# Side-chain choices in a nanobody designed against acylphosphatase

Target, acylphosphatase: MAQKTIRAVVSGRVQGVCFRAYTREAALRYGVKGWVRNLPDGSVEALVSGDADRVERMIAWLHQGPPSSRVSRVTLEEIEPPDEQFTAFEIRYW

Starting binder, a 126-residue nanobody: AVQLQASGGGFVQPGGSLRLSCAASGFTFSDYIMGWFRQAPGKEREFVSAILYSGGVTFYADSVKGRFTISRDNSKNTVYLQMNSLRAEDTATYYCARNNPRFTGSKDSESTYDVWGQGTQVTVSS

The site spans a target helix carrying Glu56, Ile59, Ala60 and His63, and strands carrying Lys4, Leu76, Glu77 and Glu78. The binder's CDR2 loop lies mainly against the helix, CDR3 follows the Leu76 strand, and CDR1 reaches Lys4. Numbering is sequential along each chain and follows no antibody scheme.

All structures and outcomes here are computed, not measured. Each design makes one substitution in the best design so far and is compared with it.

## K107L

Q: What does K107L do to the binder's affinity for the target?

A: It raises predicted affinity greatly, and the substitution is carried forward. In CDR3, Lys107 hydrogen-bonds to and rests against target His63, whereas leucine settles against target Leu76. Binder Tyr53 also gains contact with target Ala52. Nonpolar packing on the strand seems worth more than the polar link to the helix.

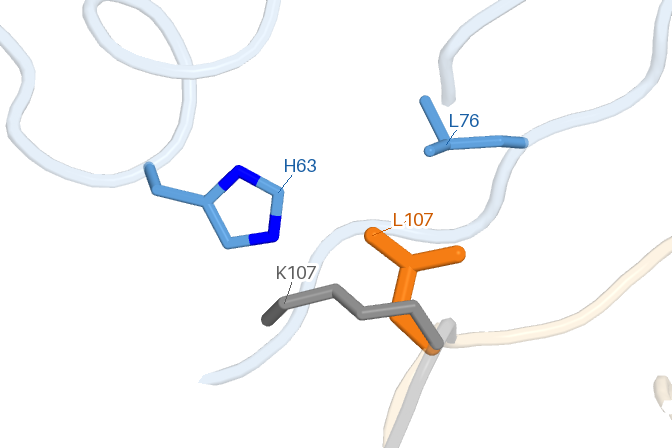
K107L near target His63 and Leu76, with the old side chain gray, the new one orange and target residues blue. Each close-up shows one of several predicted models, with close polar atoms joined by dashes; the description keeps to bonds found in a majority of the models.

## R102Y

Q: If the binder carried R102Y, would its binding get stronger?

A: No, predicted binding weakens sharply, so Arg102 stays. This CDR3 arginine only grazes target Glu77 and Glu78, yet the tyrosine variant cannot be placed reliably. Positive charge near those glutamates may help without close contact.

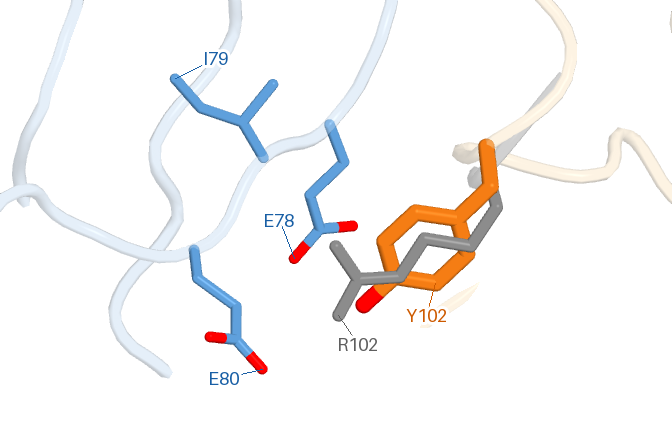
R102Y with target Glu78, Ile79 and Glu80.

## V57L

Q: Does the V57L variant enhance binding?

A: No, it greatly reduces predicted binding, and Val57 remains. This CDR2 valine sits against target Glu56 and Ala60, while leucine yields no dependable model of the complex. The longer side chain may not fit against the helix.

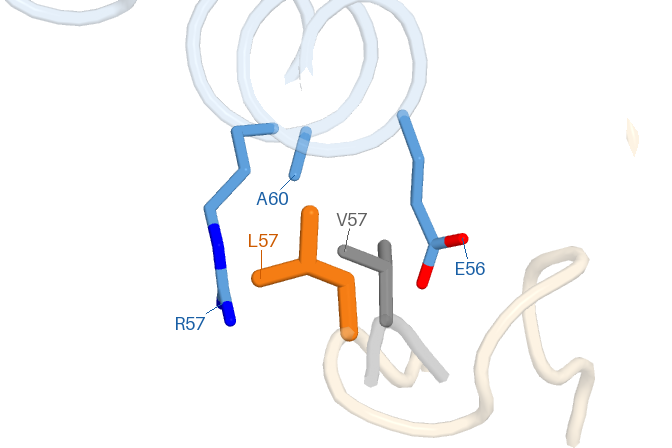
V57L with target Glu56, Arg57 and Ala60.

## S54G

Q: Does binding rise after S54G?

A: No, computed binding falls steeply, so Ser54 is kept. This CDR2 serine hydrogen-bonds to target Glu56 through both backbone and side chain, and glycine retains only the backbone bond. Binder Val57 gains a backbone bond to Glu56, but binder Tyr53 loses its own, along with its contact with target Ala52. The hydroxyl probably helps organize the loop around the carboxylate.

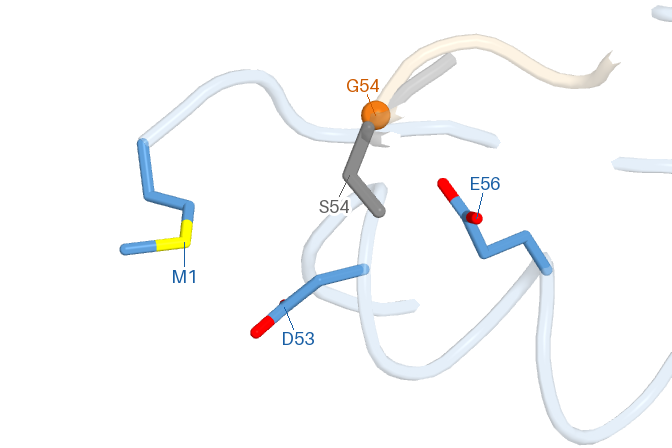
S54G with target Met1, Asp53 and Glu56.

## P101R

Q: How does P101R affect affinity?

A: Predicted affinity rises greatly, and Arg101 joins Leu107 in the best design so far. Like proline, arginine at this CDR3 position lies against target Glu78 and pairs with it backbone to backbone. It adds packing against target Leu76 and a hydrogen bond to that residue's backbone. Its reach probably accounts for the gain, and its charge may suit the acidic strand.

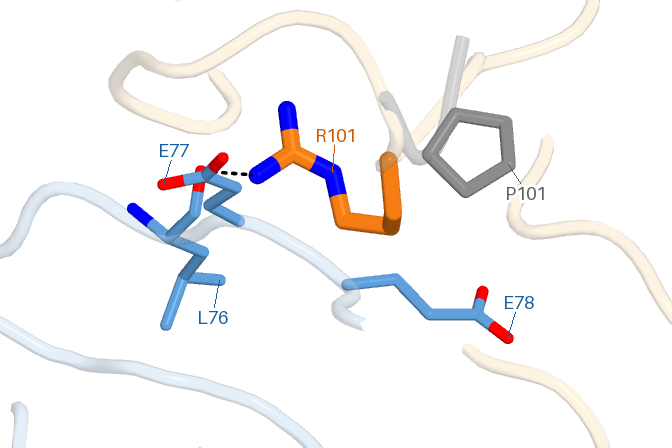
P101R with target Leu76, Glu77 and Glu78.

## D31Q

Q: Would the binder hold the target more tightly with D31Q?

A: No, binding is expected to be much weaker, so Asp31 stays in CDR1. Both residues hydrogen-bond to target Lys4 through their backbone, leaving the drop unexplained by contacts. Losing a negative charge near the lysine is one possible cause.

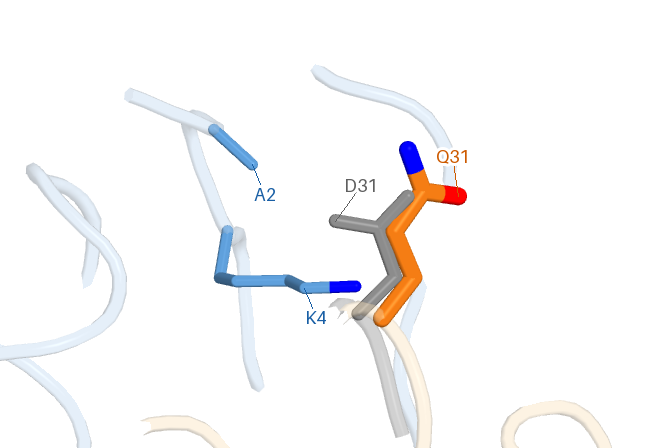
D31Q with target Ala2 and Lys4.

## Y53F

Q: Does Y53F enhance binding to the target?

A: No, modelled binding is far weaker, and Tyr53 is retained in CDR2. Phenylalanine keeps the contact with target Lys4 and the backbone bond to target Glu56, but leans on Glu56 instead of Ala52. Binder Thr104 also loses its packing against target Glu77. The tyrosine hydroxyl may help position the ring, although it shows no hydrogen bond to the target.

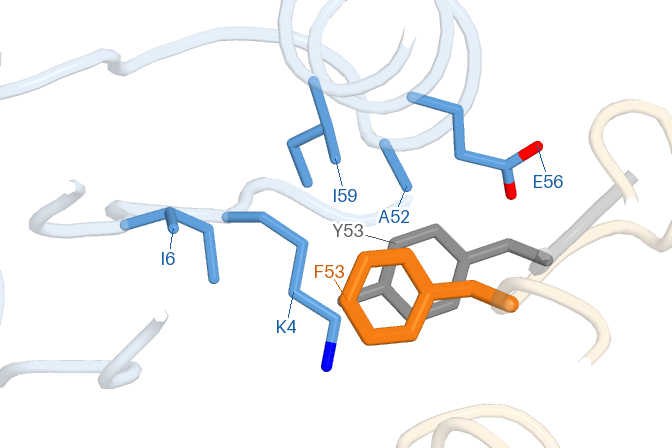
Y53F with target Lys4, Ile6, Ala52, Glu56 and Ile59.

## G105S

Q: Does binding go up with G105S?

A: No, predicted binding drops sharply, so Gly105 stays. This CDR3 glycine forms a backbone-to-backbone hydrogen bond with target Leu76, whereas serine only brushes Thr75 and Leu76. Binder Thr104 loses its hydrogen bond to target Glu77, and binder Tyr53 parts from target Ala52. Even a small side chain appears to disturb the loop's fit along the strand.

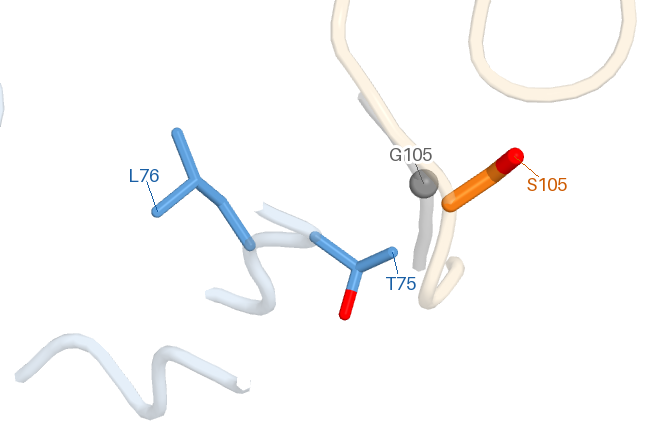
G105S with target Thr75 and Leu76.

## Y53I

Q: What does Y53I do to affinity?

A: It lowers predicted affinity greatly and is set aside. Binder Tyr53 lies against target Lys4 and Ala52, with its backbone bonded to Glu56, but isoleucine gives no trustworthy binding arrangement. A branched aliphatic side chain may be a poor substitute for the flat, hydroxyl-tipped ring.

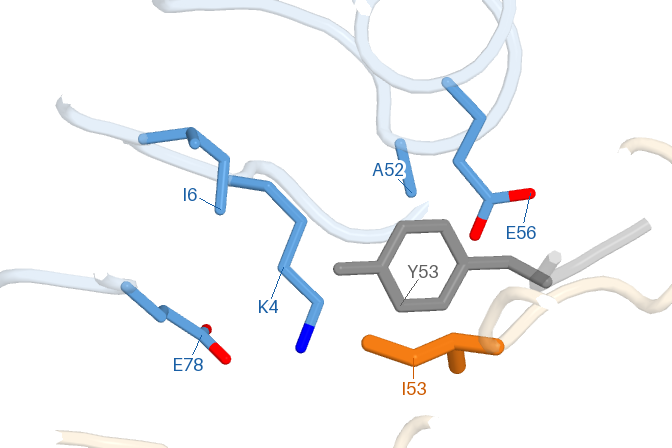
Y53I with target Lys4, Ile6, Ala52, Glu56 and Glu78.

## Y53A

Q: If the binder carried Y53A, would binding strengthen?

A: No, it is predicted to weaken greatly, so tyrosine stays. The variant's position on the target is too uncertain to assign contacts. Alanine's methyl group presumably cannot fill the space tyrosine occupies between target Lys4 and Ala52.

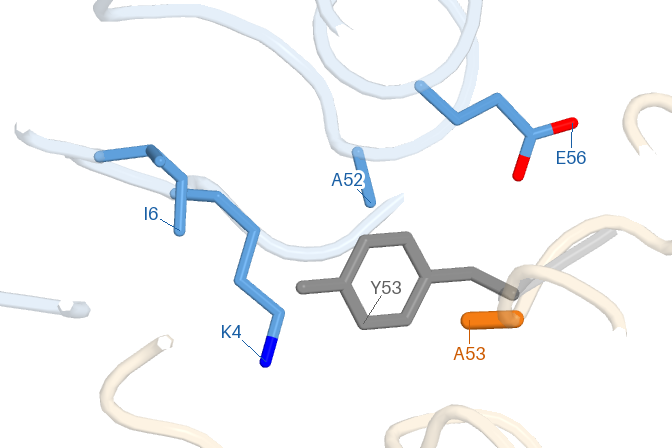
Y53A laid onto the earlier design's pose, with target Lys4, Ile6, Ala52 and Glu56.

## D31W

Q: Does the D31W variant improve binding?

A: No, it reduces predicted binding, and Asp31 remains. The backbone bond to target Lys4 persists, so the contacts again offer no explanation. Tryptophan and glutamine both remove the negative charge, which fits an electrostatic role for aspartate.

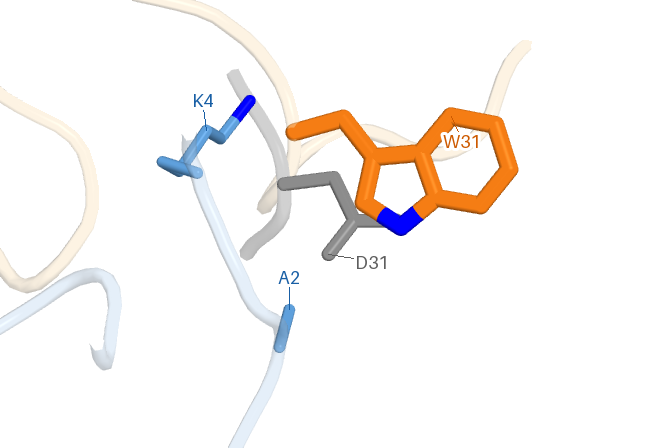
D31W with target Ala2 and Lys4.

## G105Y

Q: Does binding rise after G105Y?

A: No, computed binding falls a long way, and Gly105 is kept. Tyrosine preserves the backbone bond to target Leu76 and presses against Leu76 and Glu77. Binder Tyr53, Phe59 and Leu107 gain contact with target Glu56, Ala60 and His63, respectively. However, binder Asp31 loses its bond to target Lys4, and binder Tyr53 and Val57 leave target Ala52 and Ala60. Making room for the ring seems to cost more than the new packing returns.

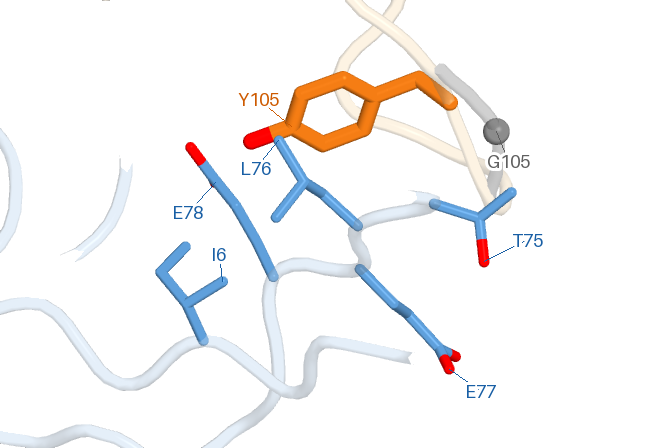
G105Y with target Ile6, Thr75, Leu76, Glu77 and Glu78.

## V57I

Q: What happens to affinity with V57I?

A: Predicted affinity is much lower, so Val57 stays. In the best design so far, valine touches target Glu56, Arg57 and Ala60, and isoleucine loses the Arg57 contact. Binder Ser106 gains a hydrogen bond to target Arg73, while binder Tyr53 separates from target Ala52. As with leucine, one extra carbon may be too much here.

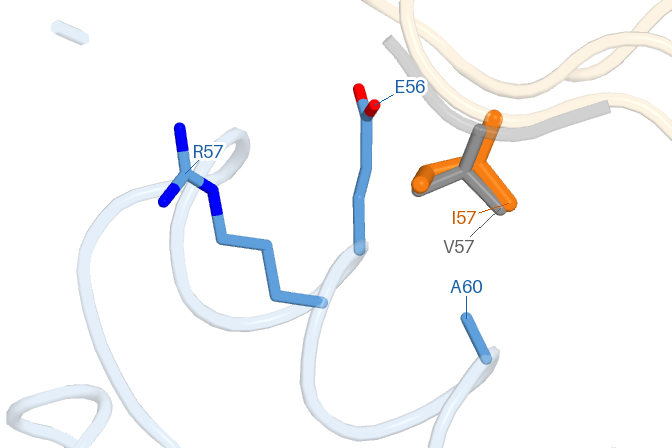
V57I with target Glu56, Arg57 and Ala60.

## L107Y

Q: Would binding get stronger with L107Y?

A: No, it is expected to be far weaker, and Leu107 is retained. Tyrosine rests on target His63 instead of Leu76, and binder Thr104 loses its packing against target Glu77. Lysine also contacts His63 and trails leucine, suggesting that Leu76 is the more valuable partner.

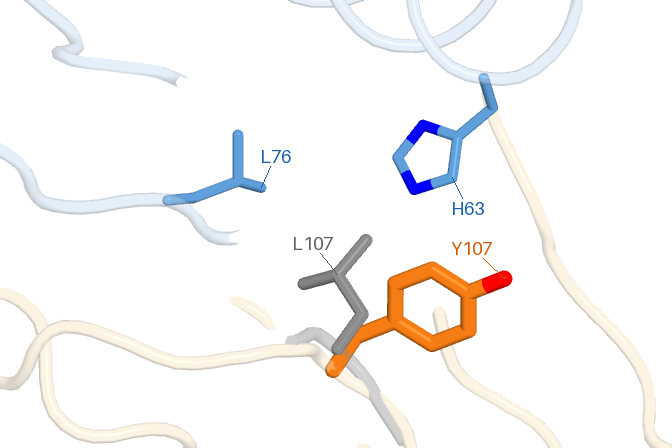
L107Y with target His63 and Leu76.

## L52F

Q: Does L52F enhance binding?

A: No, it reduces modelled binding, so Leu52 stays in CDR2. Both side chains lie against target Glu56 and Ile59, so the contacts do not account for the difference. The rigid ring may fit the helix surface less comfortably.

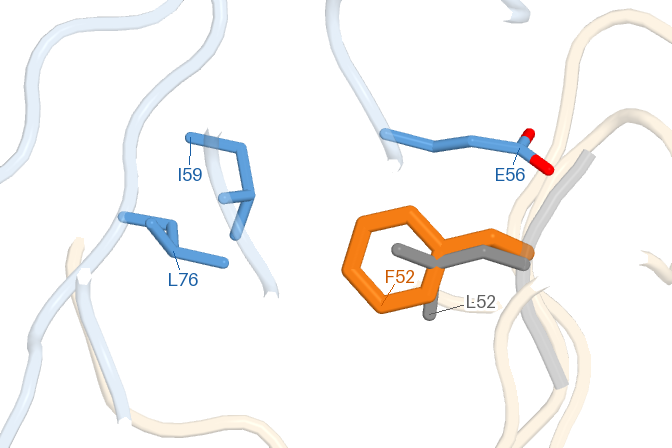
L52F with target Glu56, Ile59 and Leu76.

## F59Y

Q: Does binding increase after F59Y?

A: No, predicted binding falls sharply, and Phe59 remains in CDR2. Phenylalanine rests against target His63. Tyrosine hydrogen-bonds to His63 and the backbone of target Val74, contacts Val74 and Leu76, and the binder shifts position. Binder Leu52 gains contact with Leu76, and binder Tyr53 bonds to target Glu78. In CDR3, however, Arg101 loses its backbone pairing with Glu78, and Thr104 loses both its bond and its packing with target Glu77. Those losses plausibly outweigh the gains.

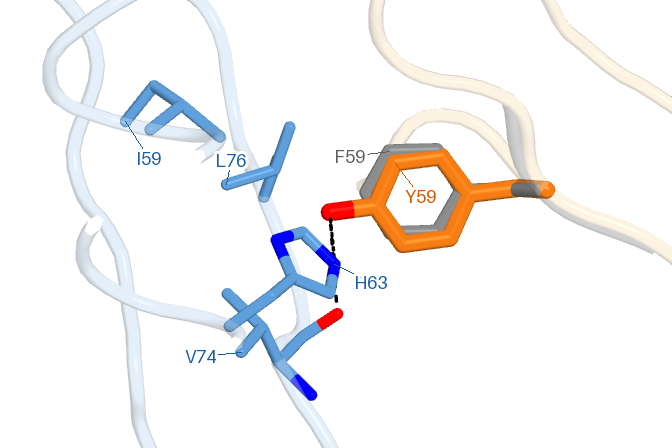
F59Y with the old binder laid onto the new pose, beside target Ile59, His63, Val74 and Leu76.

## What this target wants from a binder

The best design overall carries K107L and P101R. It is predicted to bind far better than the start, with a confidently modelled interface.

Its sequence: AVQLQASGGGFVQPGGSLRLSCAASGFTFSDYIMGWFRQAPGKEREFVSAILYSGGVTFYADSVKGRFTISRDNSKNTVYLQMNSLRAEDTATYYCARNNRRFTGSLDSESTYDVWGQGTQVTVSS

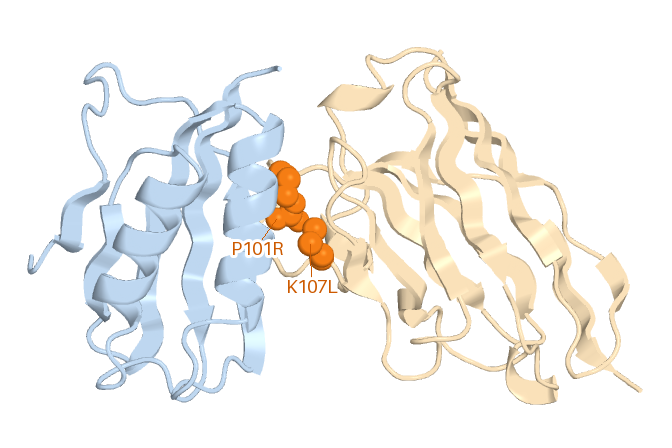
The whole final complex, with the target pale blue, the binder pale orange and the substituted Arg101 and Leu107 side chains as orange spheres.

Along the target strand from Leu76 to Glu78, the predictions favor a CDR3 that pairs backbone to backbone and adds well-matched side chains. That means a long hydrogen-bond donor at Arg101, an aliphatic residue at Leu107 and no side chain at Gly105. Arg102 stays near the glutamates, and Thr104 bonds to target Glu77.

Around the helix and target Lys4, they favor compact nonpolar binder residues at Leu52 and Val57, a Ser54 hydroxyl for target Glu56, tyrosine at 53, phenylalanine at 59 and an acidic Asp31.

They argue against adding bulk at binder positions 52, 57 and 105, removing the charge at 31 or 102, and exchanging tyrosine and phenylalanine at 53 or 59. Extra contacts tend to bring no predicted benefit when they displace the established backbone hydrogen bonds.